Recognition of the endoribonuclease YbeY by a nanobody

The starting design was a nanobody (VHH) of 113 residues, modeled against the endoribonuclease YbeY of Neorickettsia sennetsu. All structures and outcomes described here were computed, and none has been tested by experiment.

Target sequence: MLEIRITDPRWTKKLKNLDALLQKALECCLEGKKAEFSVVLTDDEFIRTLNKSYRGRDTPTNVLSFNYTNEQIGIGIIGEVILSFDRLVIEALENEIKFEDHLLHMFIHGVLHVLGYDHSSDRETLAMEKKEEEILKKLALLG

Starting binder sequence: DVQLVESGGGLVQPGGSLRLSCAASESIFDPLFRAWYRQGPGEQRELVAVIRILGTIKYADSVKGRFTISRDNAKNMVYLLMSNLRPEDTAVYYCNRGGDLPWGQGTQVTVSS

Backbone model:
């Protein structure tokens, strides 16, 4: 259901429960939908090359996501989320939030993009933020 | 401006084999992943196989064990080796970089009984 690939050992040094944490977060996002996801836990250098190659921006970003399933009919969603350790650490410090909470938020954000949410308008942004909040609350109740 | 060009399709009997090829018009992009899609008559385009960012491969359930996706980074080529073909595999086959490039004309595969 979720395949986790770690290319930078700083991730496991920073947070020991990555697998369980991300598995639960994905389950909450999917709400029973059939999907196959992978997550690549990487760094600024690697995500910068992807951001340049696939989005035309030669700069690091906190999260990238890919929807490999062109349509949802007959085959479950196949998605991939890429996260930068460096960006998440910096952003967590700047905003005075726990790394774990920021990780969950950015991972959920990436998954929701694969599921069809967008930031193209104020209405879409508000809907996505509301959905992110709902999922984060659900995760907090599950402990 | 990158274009992907599909080739290698044709008419084949059930049980036969074909190898599809996908060439990029420009070599400046990183070939970290490529995907094959197909569209049967009156159907929507569906994912057949994908090589993901770190090289992991996923196949549609309908083709597992019969199709093999591969790539040759030196030639900037992606391949789909199709074995044990069935009439249900009849479709126009397209390659793409996970759906984020313009679609090509595709290559027709026809499996006739």
């Amino acid at each position: 259901m979720l395949e986790i690939r770690i290319t930078d050992p700083r991730w496991t040094k920073k947070l020991k429960n990555l697998d369980a944490l991300l598995q639960k977060a994905l389950e909450c996002c999917l709400e029973g939908k059939k999907a196959e996801f992978s997550v690549v836990l990487t760094d600024d250098e690697f995500i910068r090359t992807l951001n340049k190659s696939y989005r035309g921006r030669d700069t690091p970003t906190n999260v990238l996501s890919f929807n490999y399933t062109n349509e949802q009919i007959g085959i479950g969603i196949i998605g991939e989320v890429i996260l930068s350790f460096d960006r998440l650490v910096i952003e967590a410090l700047e905003n005075e939030i726990k790394f774990e909470d920021h990780l969950l938020h950015m991972f959920i954000h990436g998954v929701l993009h694969v599921l069809g949410y967008d930031h193209s308008s104020d209405r879409e942004t508000l809907a996505m933020e509301k959905k992110e909040e709902e999922i984060l609350k659900k995760l907090a109740l599950l402990g | 401006d990158v274009q992907l060009v599909e080739s290698g399709g044709g008419l084949v009997q059930p049980g036969g084999s074909l190898r599809l090829s996908c060439a990029a018009s420009e070599s400046i992009f990183d070939p970290l992943f490529r995907a094959w899609y197909r569209q049967g008559p009156g159907e929507q385009r569906e994912l057949v196989a994908v090589i993901r960012i770190l090289g992991t491969i996923k196949y549609a359930d309908s083709v597992k064990g019969r199709f093999t996706i591969s790539r040759d980074n030196a030639k900037n080529m992606v391949y789909l080796l199709m074995s044990n073909l069935r009439p249900e595999d009849t479709a126009v086959y397209y390659c793409n970089r996970g759906g984020d490039l313009p679609w090509g004309q595709g290559t027709q595969v026809t499996v006739s009984s």

Residues are numbered sequentially along each chain, not by an antibody convention. The binder sat where a helix of the target met a set of strands. In CDR2, binder Ile53 lay among target Phe46, Leu50, Tyr54, Phe66, Glu80 and Ile82, while binder Arg52 and Lys58 formed salt bridges with target Glu3 and Glu36, respectively. Target Tyr68, in a loop, was met by binder Phe33, Tyr37, Val50 and Arg52, and Arg97 of CDR3 reached the helix at target Ser53 and Tyr54. Each variant was made from the best design then available, called the baseline, and compared with it.

1. The first variant combined L54I in CDR2 with G99Y in CDR3. Binder Leu54 had rested against target Arg5, Thr7, Val40 and Phe46, whereas Gly99 had no lasting contact. For this binder, the pair was predicted to help binding greatly, and it became the baseline. Ile54 lay along target Glu3, Ile4, Arg5, Ser38 and Val40, its backbone hydrogen-bonded to Arg5 and Glu80, and binder Tyr99 reached target Asn70. Beta-branched residues favor an extended backbone, which may suit pairing with a strand, but the two contributions could not be separated.

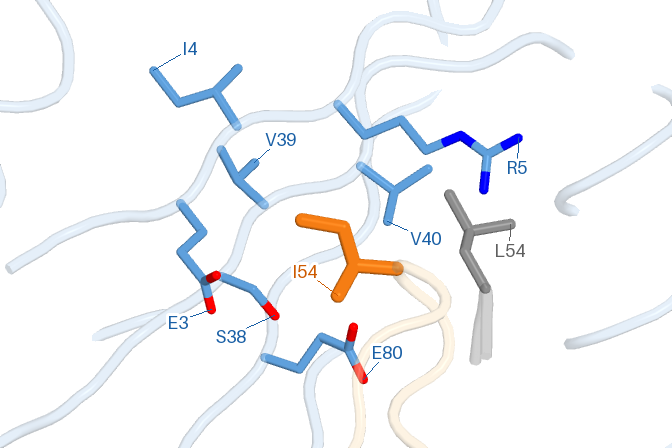
L54I is shown with target Glu3, Arg5, Val40 and Glu80, with the old side chain in gray, the new one in orange and target residues in blue. In every panel, a dashed line is a polar contact in that particular model; the text goes by what most predictions agree on, which may be fewer bonds.

2. I53V shortened a CDR2 side chain that had nestled among target Phe46, Leu50, Phe66 and Ile82, with a backbone hydrogen bond to Glu80. Predicted affinity for the target after this substitution was greatly reduced, and the baseline stood. The variant could not be placed on the target with confidence. Valine has just one carbon fewer than isoleucine, so this hydrophobic pocket probably needed to be filled closely.

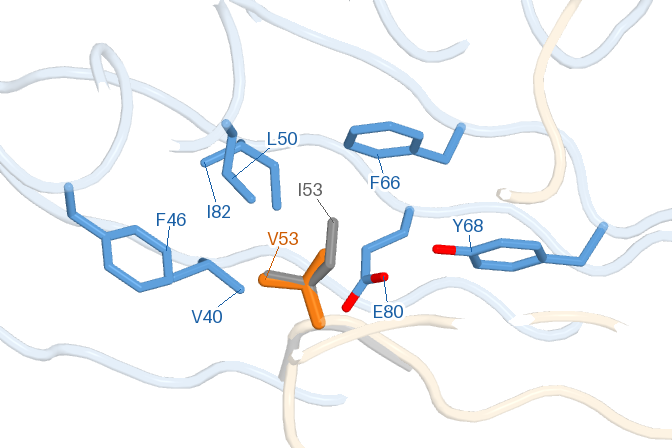
I53V is shown with target Phe46, Leu50, Phe66 and Ile82.

3. L32G in CDR1 was paired with I53R. Binder Leu32 had only grazed target Tyr54, while Ile53 occupied the hydrophobic pocket. Binding after the two substitutions, as far as prediction could tell, was much weaker, and neither was kept. No reliable bound arrangement emerged. A long, charged side chain would be costly to bury in that pocket, although glycine may also have loosened CDR1.

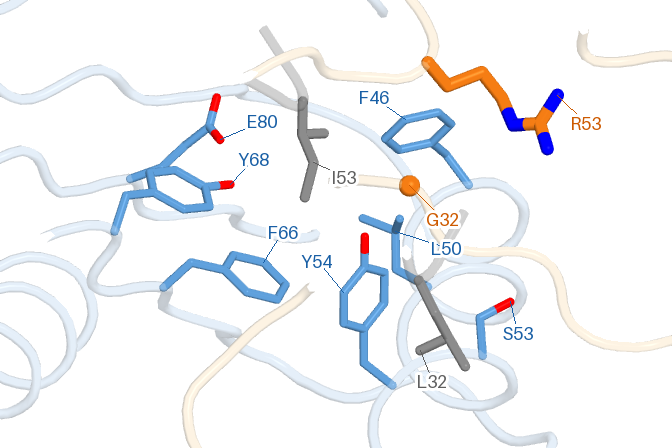
I53R and L32G are shown with target Phe46, Leu50, Tyr54 and Phe66, the variant being overlaid on the earlier design's pose.

4. V50I added one carbon to a CDR2 residue that had lain against target Tyr68. For this binder, the substitution was predicted to hinder binding severely, and valine was retained. The model found no convincing position for the variant. Since the side chain remained hydrophobic and branched, a lack of room beside the tyrosine ring was a plausible cause.

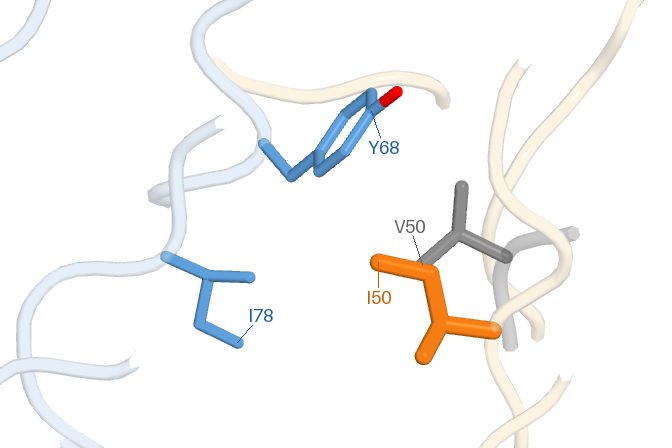
V50I is shown with target Tyr68 and Ile78.

5. R97P changed a residue at the base of CDR3 that had leaned on target Tyr54. Computed affinity after the substitution improved, and the variant became the baseline. Binder Pro97 touched the same tyrosine, so the contacts did not explain the gain. Proline restricts the backbone and may have steadied the loop while still offering the aromatic ring a nonpolar surface.

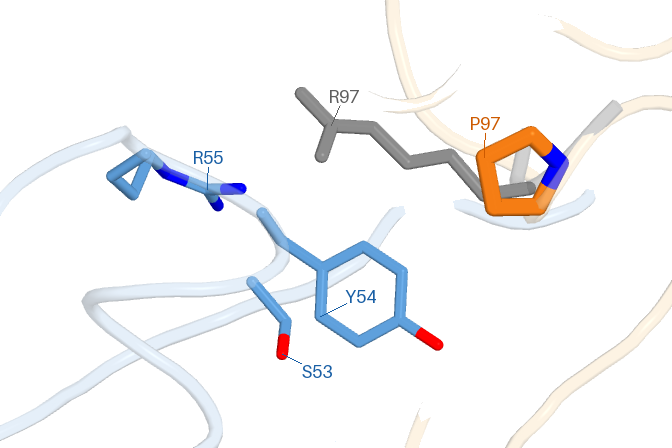
R97P is shown with target Ser53, Tyr54 and Arg55.

6. Y99N replaced the CDR3 tyrosine, which in this baseline lay against target Phe66. Binding to the target after Y99N was provisionally predicted to be weaker, and the baseline was unchanged. Asn99 still reached Phe66, but binder Lys58 lost its contact with target Ile78. A small amide probably made a poorer packing partner than a broad aromatic ring.

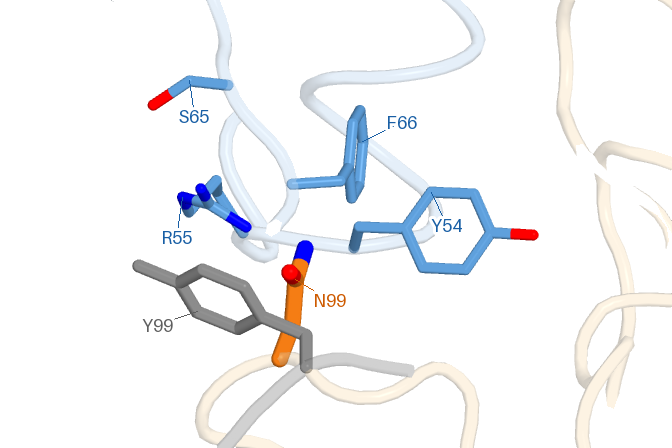
Y99N is shown with target Tyr54, Arg55, Ser65 and Phe66.

7. F33T altered a CDR1 residue that had touched three aromatic side chains of the target, Tyr54, Phe66 and Tyr68. For this binder, the substitution was expected to hinder binding greatly, and it was discarded. Thr33 made no persistent contact. Binder Arg52 also lost target Tyr68, and binder Ile54 lost target Ile4. New contacts with target Asn70 and Glu80 evidently did not compensate. Threonine was probably too short to span the aromatic cluster.

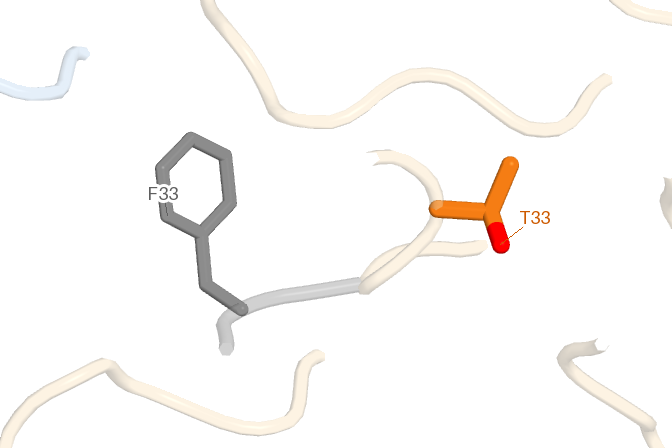
F33T is shown with the old binder overlaid on the new pose and no target residue near enough to be drawn.

8. P31N in CDR1 was combined with K58R in CDR2. Binder Pro31 had no regular partner, while Lys58 formed a salt bridge with target Glu36 and touched Ile78. Predicted affinity after the pair was essentially unchanged, and the baseline was kept. Binder Asn31 met target Phe46, and Arg58 preserved both the salt bridge and the Ile78 contact. Either positive side chain appeared able to serve here, though opposing effects of the two substitutions could not be excluded.

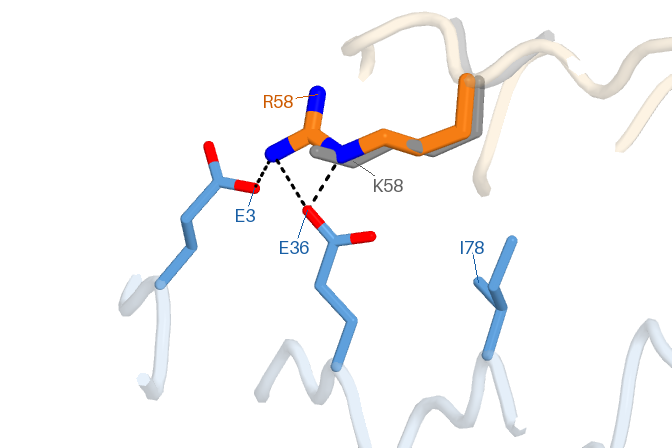
K58R is shown with target Glu3, Glu36 and Ile78.

9. P31N was next paired with G98A in CDR3. Neither binder Pro31 nor Gly98 had been in sustained contact with the target. Binding after these substitutions was, on the model's estimate, improved, and both entered the baseline. Asn31 made a backbone hydrogen bond to target Tyr54, while Ala98 stayed clear of the target. Binder Phe29, Ile53 and Tyr99 gained contacts with target Lys52, Glu80 and Gly56, respectively, although Ile53 lost Phe66. Unlike proline, asparagine can donate a backbone hydrogen bond, and alanine is less flexible than glycine. Either change might have reshaped its loop, but neither was tested alone.

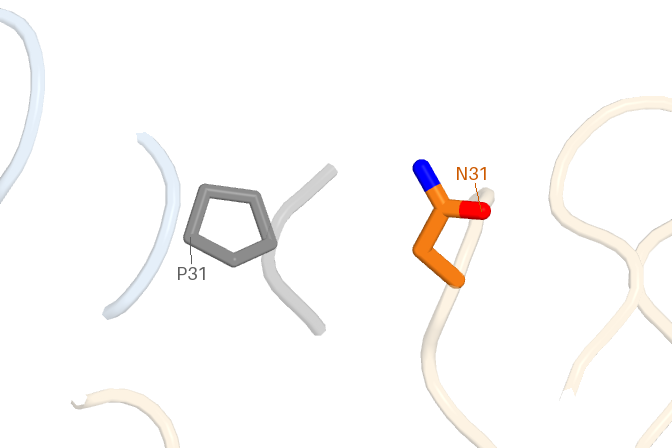
P31N is shown with the old binder overlaid on the new pose and no target residue within drawing range.

10. Y99I replaced the CDR3 tyrosine, which now lay across target Tyr54, Arg55 and Gly56. For this binder, the substitution was predicted to hinder binding, and tyrosine was retained. Ile99 had no stable partner. Binder Ile53 regained target Phe66, but binder Phe29 and Lys58 lost target Lys52 and Ile78, respectively. Hydrophobic character alone seemed insufficient at position 99 without the reach and flat face of the ring.

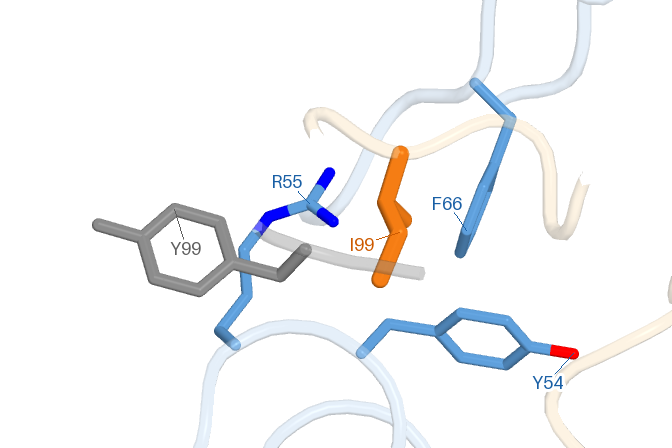
Y99I is shown with target Tyr54, Arg55 and Phe66, the old binder being overlaid on the new pose.

11. V50R and R52G were introduced together in CDR2. Both original residues had touched target Tyr68, and binder Arg52 also formed a salt bridge with target Glu3 and a hydrogen bond with Ser38. Modeled affinity after the pair fell sharply, and the baseline stood. The variant had no dependable binding pose. Glycine removed the side chain behind those polar interactions, while arginine added bulk where even isoleucine had fared poorly. Either could have been responsible.

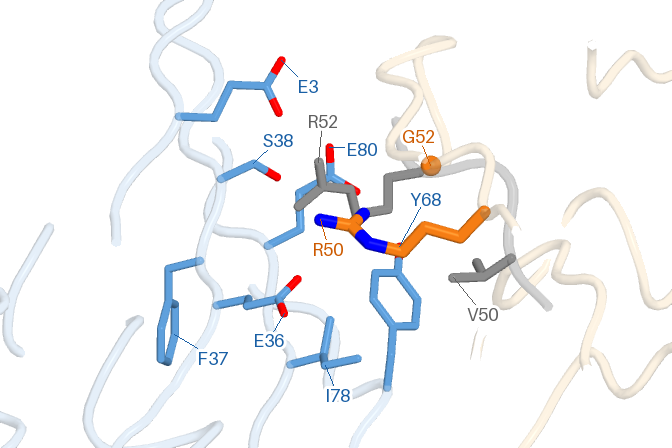
V50R and R52G are shown with target Glu3, Glu36, Ser38 and Tyr68.

12. F29D in CDR1 accompanied I53N. Binder Phe29 had rested on target Lys52 and Ser53, and Ile53 on target Phe46, Leu50, Glu80 and Ile82. Binding after these substitutions was, by computation, greatly reduced, and neither was adopted. The binder shifted, and Asp29 had no lasting contact. Asn53 formed hydrogen bonds with target Tyr68 and Glu80 and still touched Leu50 and Ile82, but lost Phe46. The new bonds apparently did not repay the lost nonpolar packing at one or both positions.

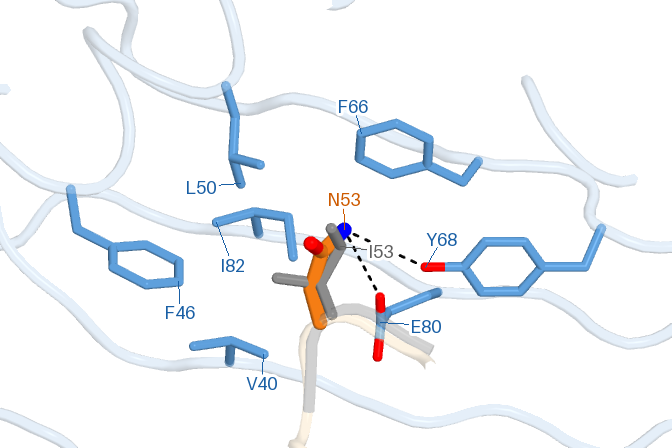
I53N is shown with target Phe46, Leu50, Tyr68, Glu80 and Ile82.

13. I53M was combined with Y99L. Binder Ile53 had filled the pocket lined by target Phe46, Leu50 and Ile82, and Tyr99 had covered target Tyr54, Arg55 and Gly56. For this binder, the pair was predicted to hinder binding greatly, and it was set aside. In a shifted pose, Met53 reached target Phe66 but lost Phe46, Leu99 found no steady partner, and binder Phe29 left target Lys52 and Ser53. Flexible, unbranched methionine may have fitted the pocket less well, but the loss of the tyrosine could also have contributed.

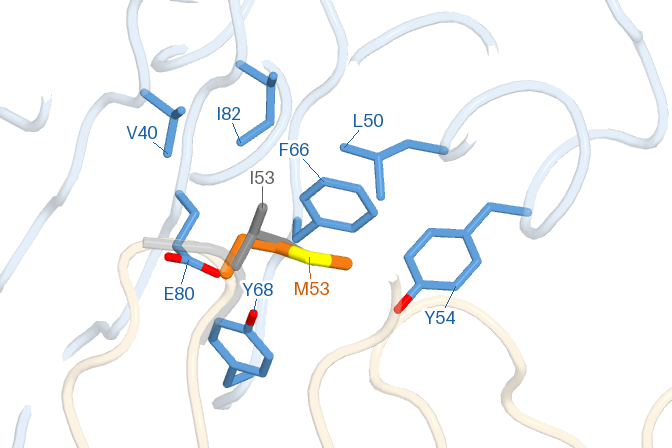
I53M is shown with target Leu50, Phe66, Glu80 and Ile82.

14. Y99Q put a flexible amide in place of the ring lying on target Tyr54, Arg55 and Gly56. Predicted affinity after the substitution was reduced, and the baseline was retained. Binder Gln99 formed a hydrogen bond with target Arg55 but did not reproduce the packing. That bond was probably worth less than the broad contact it replaced.

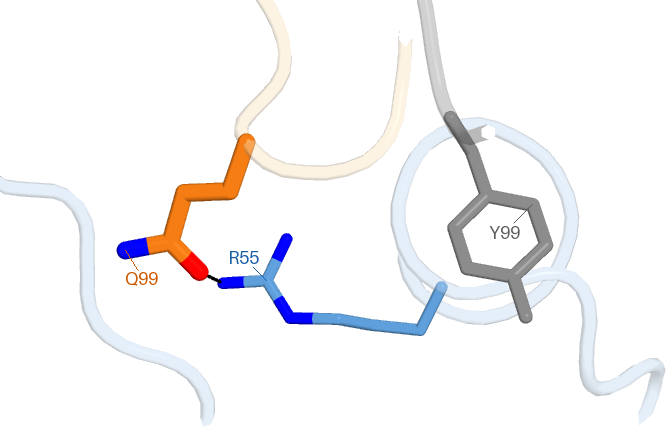
Y99Q is shown with target Arg55, the old binder being overlaid on the new pose.

15. F29I and Y99L exchanged two aromatic residues for aliphatic ones. Binder Phe29 had touched target Lys52 and Ser53, and Tyr99 the target stretch from Tyr54 to Gly56. Binding after the pair was tentatively computed to be weaker, and neither was carried forward. The pose moved, leaving Ile29 on target Thr49, Leu50 and Ser53, while Leu99 only brushed target Asn67. The result agreed with a preference for tyrosine at position 99, though it did not isolate that effect.

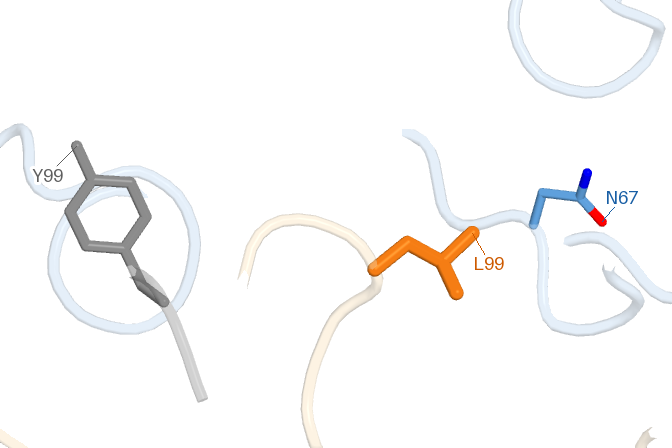
Y99L is shown with target Asn67, the old binder being overlaid on the new pose.

16. R34I replaced a CDR1 arginine that had formed a hydrogen bond with target Tyr54. For this binder, the substitution was predicted to help binding, and the variant became the baseline. Ile34 scarcely touched Tyr54, but the binder settled differently. Binder Val2 now packed against target Ser53 and Tyr54 and formed a hydrogen bond with Ser53, backbone to backbone. Binder Phe29 gave up target Lys52 and Ser53, and Leu32 also lost Ser53. The benefit seemed indirect: removing the long, charged side chain may have let the binder's N-terminus approach the helix.

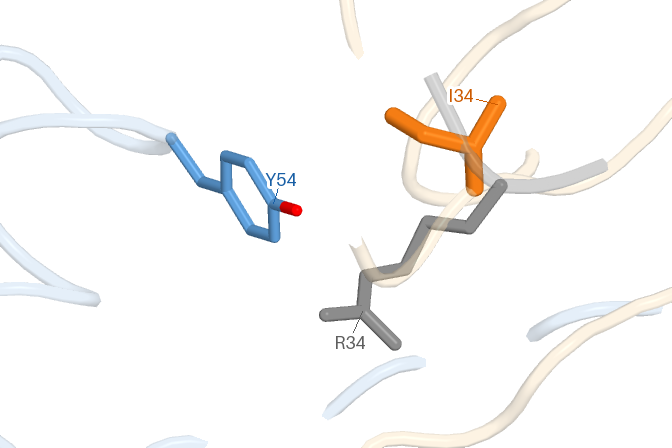
R34I is shown with target Tyr54.

The best design overall was this last variant, which carried P31N, R34I, L54I, R97P, G98A and G99Y. It was predicted to bind far better than the starting design, and its interface was modeled with confidence.

Final binder sequence: DVQLVESGGGLVQPGGSLRLSCAASESIFDNLFIAWYRQGPGEQRELVAVIRIIGTIKYADSVKGRFTISRDNAKNMVYLLMSNLRPEDTAVYYCNPAYDLPWGQGTQVTVSS

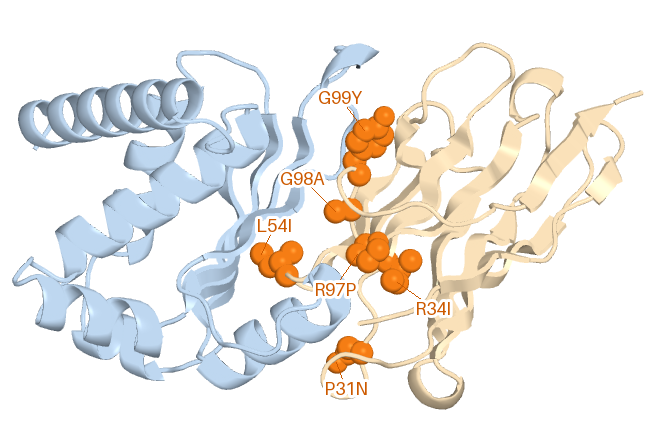
The whole final complex is shown with the target in pale blue, the binder in pale orange and the side chains that differ from the start as orange spheres.

The predictions favored an interface anchored by CDR2. Binder Ile53 filled the pocket formed by target Phe46, Leu50, Phe66 and Ile82, and every variant that replaced it fared much worse, although only valine was tested alone. Beside it, binder Ile54 ran along the target's N-terminal strand with backbone hydrogen bonds. Target Tyr68 was best met by a compact valine at binder position 50, and target Glu3 and Glu36 were matched by positive side chains at positions 52 and 58.

Around this anchor, the predictions favored phenylalanine at binder position 33 and tyrosine at 99, even though their partners changed with the pose. In the final complex, Phe33 met target Phe46 and Tyr54, and Tyr99 met target Asn67, Thr69 and Asn70. Binder Val2, Ile28 and Phe29 covered the target helix, and proline at 97 and isoleucine at 34 were each preferred to arginine near target Tyr54. The changes to avoid, on these predictions, were a different size or polarity at position 53, added bulk at 50, and the exchange of the rings at 33 and 99 for smaller polar or aliphatic side chains.